Side-chain swaps in a minibinder against Veillonella ThiS

Target, the sulfur carrier protein ThiS from Veillonella: MEIIVNGESKLVVSNQLSVILDALGYTGKRFVVELNGVIISKETYTTTVLTAADRLEIVSFVGGG

Starting design, a helical minibinder of 82 residues: SALLAEIRRLVRELKALIRQAERLAGGGPLPRAVRIARAYVELVEETDNLEPIAPQPIRTLRNNIRDVKRAIEELKKKKAAQ

Here is the predicted structure of the unmutated complex.
């Protein structure tokens, strides 16, 4: 399915947030995730399910412009 | 330390700007710059020790402040035009 990550379309093979973050390389890093305008607690990453066209903003200390 | 004090000052300023943008949006969608800044503040406040990496958060907070100020001006223009 396709989702929007930091303003760019990405094709993902899982609908589970924790798996998507892993596949995008967000493992062991300090970051904050916003799903469709709502900040998601890291405790719920494994139980958060996405659907097509969902929007993720992922923010870390080393941010791109 | 001086770097941590500067981070605290910048966070305070950015939070005030975010609140202003939220009021101007009036419950409508927030500009992307405001949403990114809000997420970054959450990250900074959640982190126990910023001293070893302090120059990075300071630079990023200053950039966020600049971007949120720009977004506020756009929100004001939008309200004034209607």
């Amino acid at each position: 399915m396709e989702i929007i990550v930091n303003g760019e379309s990405k094709l993902v093979v899982s609908n589970q947030l924790s798996v998507i973050l892993d596949a995008l390389g967000y493992t062991g890093k300090r970051f904050v995730v916003e799903l469709n305008g709502v900040i998601i607690s890291k405790e719920t990453y494994t139980t958060t399910v996405l659907t097509a066209a969902d929007r993720l903003e992922i923010v870390s200390f080393v941010g791109g412009g | 330390s001086a770097l941590l004090a500067e981070i605290r000052r910048l966070v305070r300023e950015l939070k005030a700007l975010i609140r202003q943008a939220e009021r101007l949006a009036g419950g409508g969608p927030l500009p992307r710059a405001v949403r990114i800044a809000r997420a970054y503040v959450e990250l900074v406040e959640e982190t126990d020790n910023l001293e070893p990496i302090a120059p990075q958060p300071i630079r990023t907070l200053r950039n966020n402040i600049r971007d949120v100020k720009r977004a506020i001006e756009e929100l004001k223009k939008k309200k004034a035009a209607q």

The site on ThiS was a set of strands and adjoining loops, with a hydrophobic patch formed by Val32, Val59 and Phe61 beside the acidic Glu34 and Glu57. The binder covered it with helix 2, the following loop and the start of helix 3. No experiments were involved, and all structures and binding outcomes here were computed predictions.

1. R38K changed a helix 2 arginine that formed a salt bridge with target Glu34 and a hydrogen bond to the backbone of target Gly37. By the model, the candidate was less likely to bind than the starting design, which remained the running best. It had no reliable pose. Lysine kept the charge, so the reach and hydrogen-bonding geometry of arginine probably mattered.

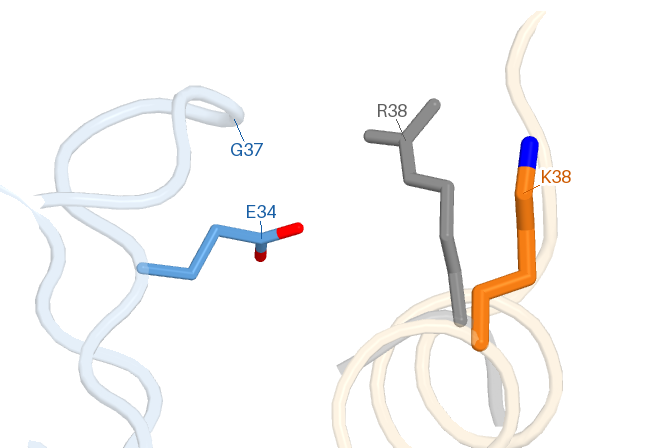
R38K beside target Glu34 and Gly37, with the old side chain in gray, the new one in orange and target residues in blue. These views use one predicted model apiece and draw its polar contacts as dashes; the description keeps to bonds found in a majority of the models.

2. E42R+L43G altered neighbours on helix 2: binder Glu42 lay against target Ile39, and binder Leu43 sat among target Arg30, Phe31, Val32, Ser60 and Phe61. The model rated the pair less likely to bind, and it was dropped. The new contacts were uncertain. Glycine may have emptied a hydrophobic seat and loosened the helix, but the charge reversal could also have contributed.

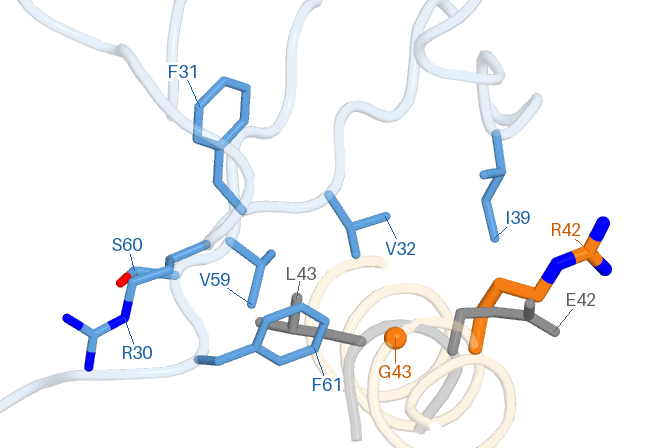
E42R+L43G with target Arg30, Phe31, Val32, Ile39, Val59, Ser60 and Phe61.

3. T47S removed a methyl group from a binder loop residue resting on target Phe61. Binding became less likely by the model, so threonine stayed. The candidate could not be placed with confidence, though the lost methyl had plausibly helped cover the aromatic ring.

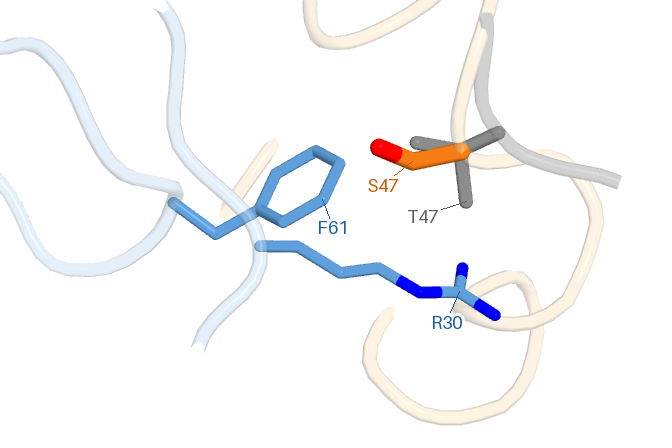
T47S laid onto the earlier design's pose, near target Arg30 and Phe61.

4. D48E lengthened an acidic residue in the binder loop that had no consistent target contact. This candidate was predicted to be less likely to bind and was set aside. No dependable pose emerged, and the contacts did not explain the result.

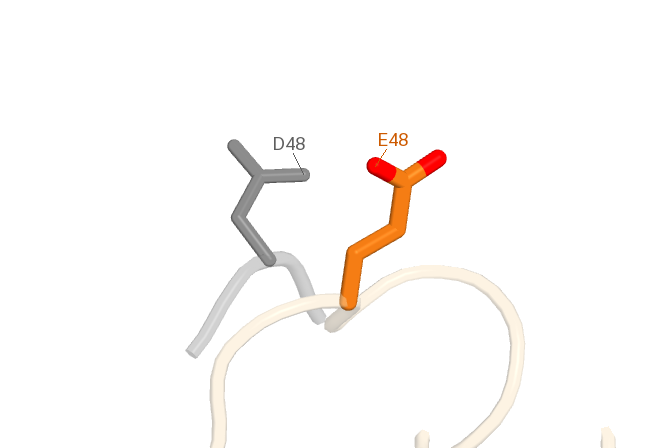
D48E laid onto the earlier design's pose, with no target residue close enough to draw.

5. P57I replaced a proline early in helix 3 that leaned on target Phe61. The model found the candidate more likely to bind, and it became the running best. Binder Ile57 still met Phe61, while binder Leu50 lost its contact with that ring. On helix 2, Ala39 gained contact with target Val32, and Leu43 with target Val59. The branched aliphatic side chain may have let the binder settle more snugly across the hydrophobic patch.

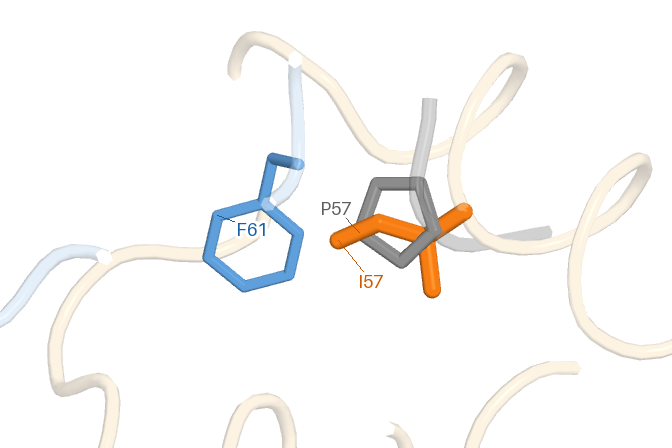
P57I beside target Phe61.

6. L43S+I57W changed binder Leu43, which contacted the target from Arg30 to Val32 and from Val59 to Phe61, and binder Ile57, which touched Phe61. The pair was far less likely to bind, by the model, and was discarded. Its pose was unresolved. A small polar serine would suit the hydrophobic patch poorly and tryptophan might crowd Phe61, but their effects could not be separated.

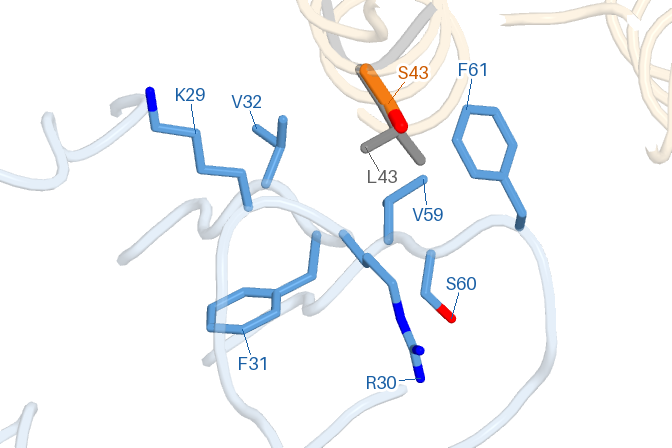
L43S laid onto the earlier design's pose, among target Lys29 to Val32 and Val59 to Phe61.

7. A39I enlarged a helix 2 alanine that faced target Val32 and Val59. The predicted likelihood of binding was about the same, and the running best kept alanine. Binder Ile39 held both contacts and also reached target Glu34. Binder Arg35 gained a salt bridge to target Glu57 and binder Thr47 met target Arg30, but binder Arg38 lost its bridge to Glu34. There seemed to be room for the larger side chain, with gains and losses roughly cancelling.

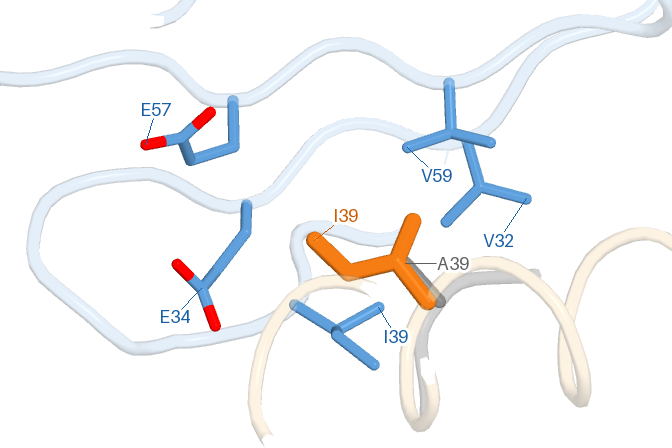
A39I with target Val32, Glu34, Ile39, Glu57 and Val59.

8. I57Y put an aromatic ring where binder Ile57 lay against target Phe61. The model judged binding far less likely, so isoleucine was retained. No trustworthy pose was found. Since proline and isoleucine both fared better here, the space beside Phe61 probably suited a compact nonpolar group more than a long ring with a polar tip.

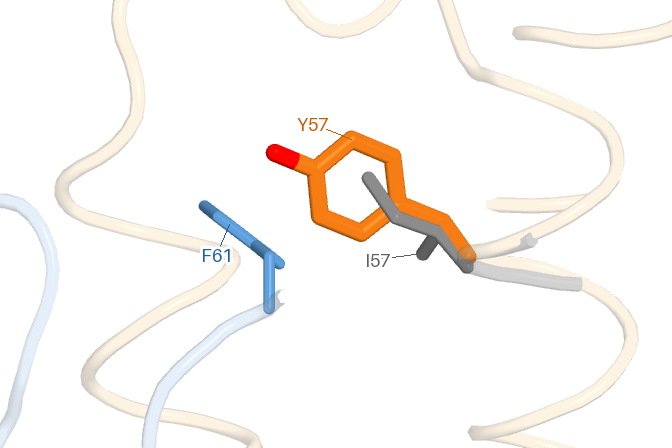
I57Y laid onto the earlier design's pose, beside target Phe61.

9. D48E was applied to the running best, now carrying Ile57, in which binder Asp48 had no persistent target contact. The candidate came out more likely to bind in the model, and the swap was carried forward. Binder Glu48 made no persistent contact either, and binder Ala39 lost its contact with target Val32. These contacts did not explain the gain. The opposite result in candidate 4 suggested that the effect depended on the surrounding design.

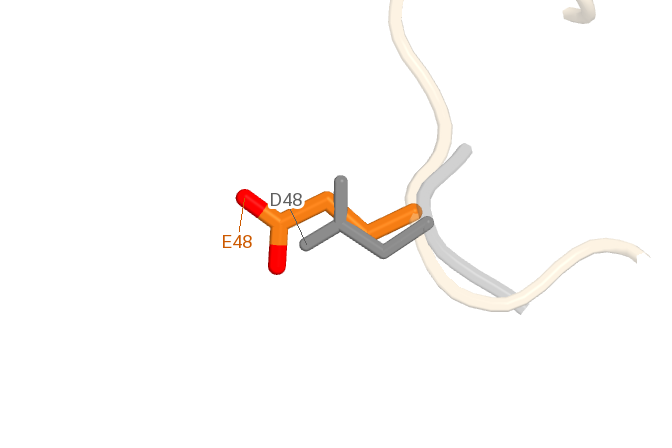
D48E, with no target residue near enough to be drawn.

10. R32K swapped a helix 2 arginine that lay along target Glu57 and formed a salt bridge with it. By the model, lysine left the design far less likely to bind, and it was not adopted. The complex could not be modelled confidently. As at binder position 38, charge alone appeared insufficient, perhaps because the flat guanidinium group of arginine can engage both oxygens of a carboxylate.

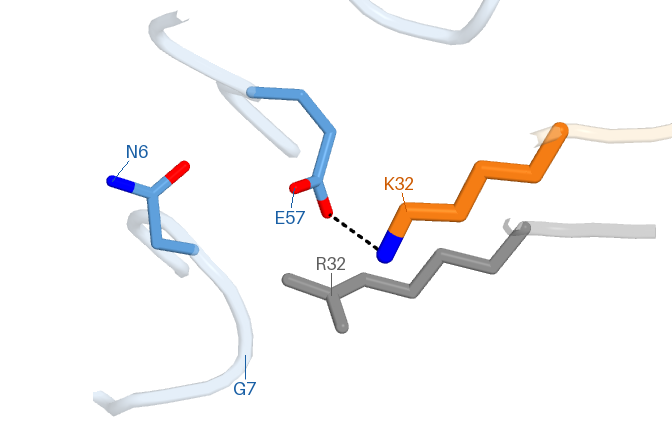
R32K with target Asn6, Gly7 and Glu57.

11. I53E introduced an acid at a binder loop position that contacted target Phe61. The candidate was computed to be less likely to bind, and isoleucine stayed. Binder Glu53 still rested on the ring, so the contact survived with different chemistry. Holding a carboxylate against a nonpolar surface probably cost it some hydration without supplying a charged partner.

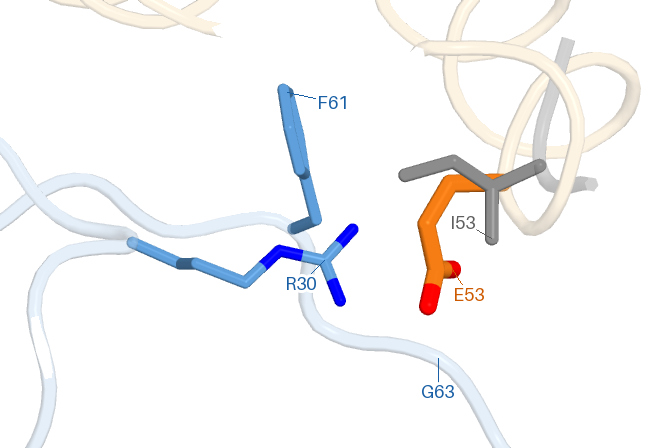
I53E with target Arg30, Phe61 and Gly63.

12. Q56W+I57E changed the start of helix 3, where Gln56 hydrogen-bonded to the backbone of target Phe61 and Ile57 pressed against the same residue. Binding was far less likely according to the model, and neither swap was kept. The pose was too uncertain to read. Losing the glutamine amide, adding a bulky ring or placing a charge by Phe61 could each have been responsible.

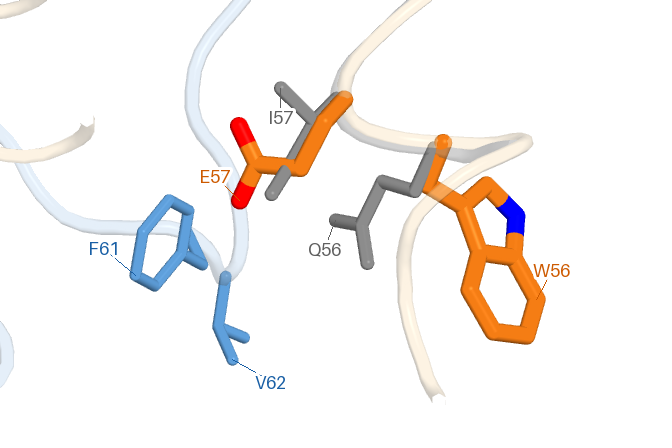
Q56W+I57E laid onto the earlier design's pose, near target Phe61 and Val62.

13. L43T shortened the binder leucine seated among target Arg30, Phe31, Val32, Val59, Ser60 and Phe61. The model made this candidate far less likely to bind, leaving the running best unchanged. It gave no reliable pose, but unlike candidates 2 and 6 it isolated position 43. Threonine is partly polar and less suited to a helix, and like glycine and serine it probably could not fill the space that leucine occupied.

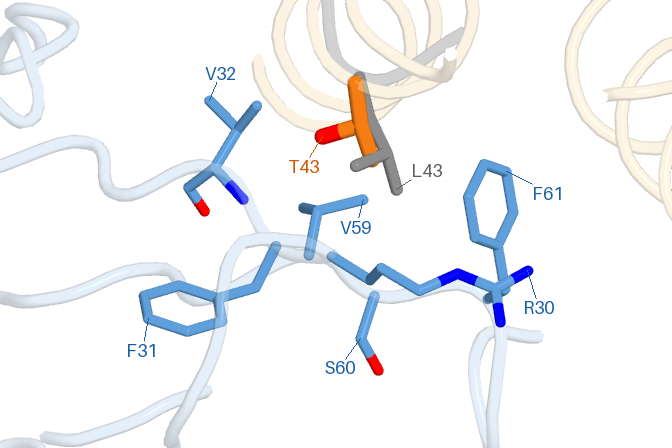
L43T laid onto the earlier design's pose, among target Arg30 to Val32 and Val59 to Phe61.

14. E42V+E46M replaced two helix 2 glutamates. In the running best, Glu42 lay against target Val32 and Glu46 only grazed target Lys42. The candidate was far more likely to bind, by the model, and both swaps were carried forward. Binder Val42 kept the Val32 contact, while binder Met46 lightly brushed target Lys29, Phe31, Val32 and Lys42. Trading acids for nonpolar side chains plausibly extended the hydrophobic face around binder Leu43, although neither swap was tested alone.

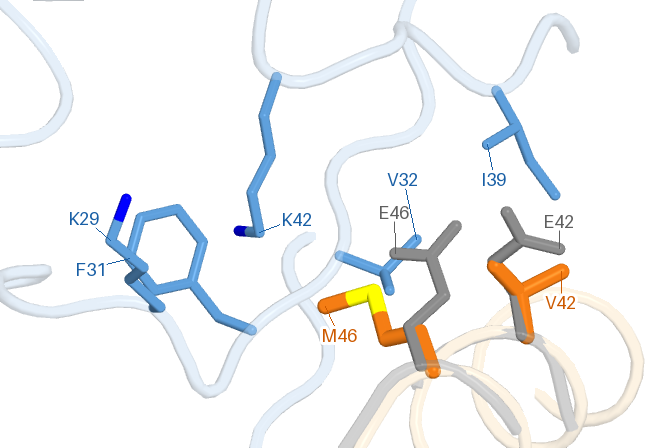
E42V+E46M with target Lys29, Phe31, Val32, Ile39 and Lys42.

15. R38Q neutralized the binder arginine that paired with target Glu34 and hydrogen-bonded to the backbone of target Gly37. The model rated it less likely to bind than the running best, so arginine remained. Binder Gln38 made only glancing contact with target Glu34 and Ile39. Together with the lysine result, this suggested that the position needed both the charge and the long, forked side chain of arginine.

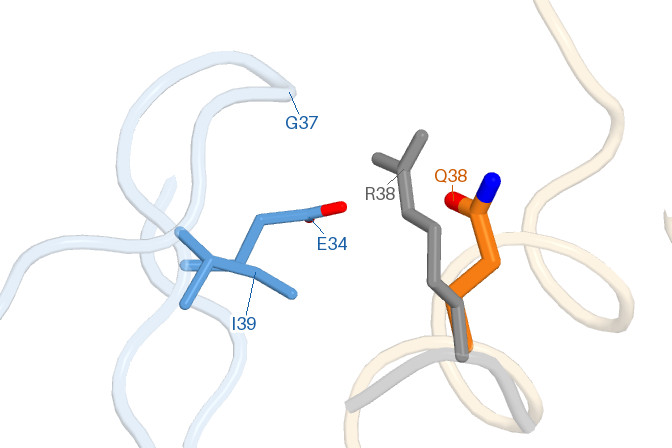
R38Q with target Glu34, Gly37 and Ile39.

16. Y40S+T47Q changed binder Tyr40, which covered target Val59 and Phe61 from helix 2, and binder Thr47, which met Phe61 from the loop. The pair was less likely to bind in the model and was dropped. Ser40 only skimmed Val59, while Gln47 stayed on Phe61. Target Val59 lost binder Leu43 and gained binder Ile36, and binder Ile53 and Arg59 picked up target Arg30 and Val62, respectively. The rearrangement may not have made up for the missing aromatic ring, but the glutamine could have shared the blame.

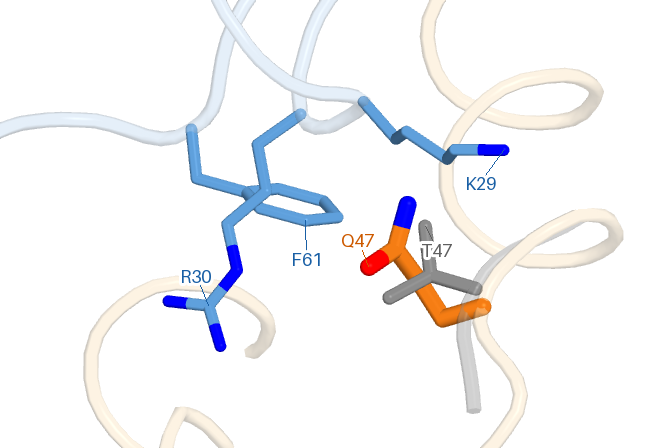
T47Q with target Lys29, Arg30 and Phe61.

17. I36G removed a helix 2 side chain that made only faint contact with target Glu57 and Val59. Binding became far less likely, by the model, and the swap was rejected. Binder Gly36 had no lasting target contact, and binder Arg35 lost a salt bridge to Glu57. Glycine may have destabilized the helix that positioned the arginines, which would explain so large an effect from a residue with little direct contact.

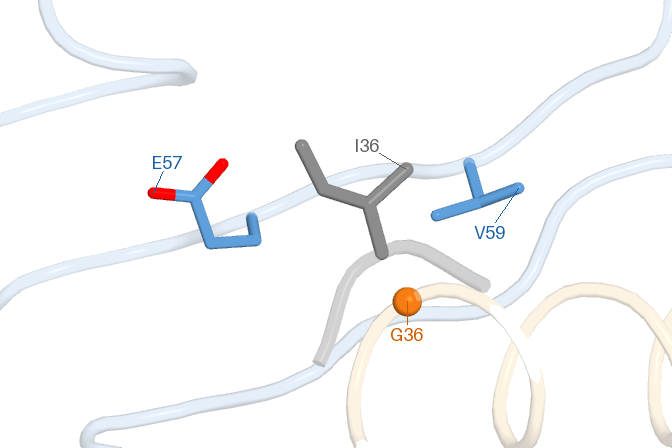
I36G beside target Glu57 and Val59.

The best design overall was candidate 14, carrying E42V+E46M+D48E+P57I. By the model, it was far more likely to bind than the starting design, and its interface was predicted with confidence.

Final sequence: SALLAEIRRLVRELKALIRQAERLAGGGPLPRAVRIARAYVVLVEMTENLEPIAPQIIRTLRNNIRDVKRAIEELKKKKAAQ

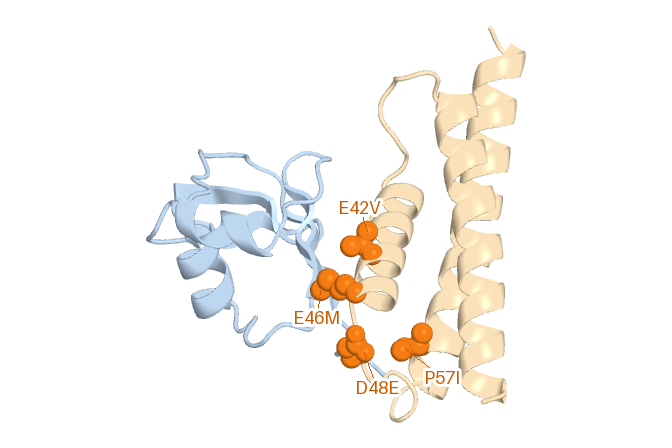
The whole final complex, with the target in pale blue, the binder in pale orange and side chains that differ from the start as orange spheres.

The predictions favored a closely fitted nonpolar face over target Val32, Val59 and Phe61. Binder Leu43 sat at its centre, with Ala39 and Tyr40 on Val59, and Tyr40, Thr47, Ile53 and Ile57 gathered around Phe61. Binder position 57 did best with a branched aliphatic side chain, position 39 accepted alanine or isoleucine, and Val42 with Met46 was favored as a pair over glutamates.

Polar contacts flanked that face. Binder Arg32, Arg35 and Arg38 engaged the acidic pair of target Glu34 and Glu57, and arginine was preferred to every replacement tried at positions 32 and 38. Binder Arg32, Arg38 and Gln56 also hydrogen-bonded to the target backbone at Asn6, Gly37 and Phe61, respectively. In the final complex the backbone of binder Glu48 bonded to target Arg30, though the benefit of its side chain remained unexplained.

On the binder, the predictions argued against treating lysine as equivalent to arginine, shrinking Leu43 or Thr47, placing an acid or a bulky aromatic at the tested positions beside target Phe61, and putting glycine into helix 2, even where the old side chain hardly reached the target.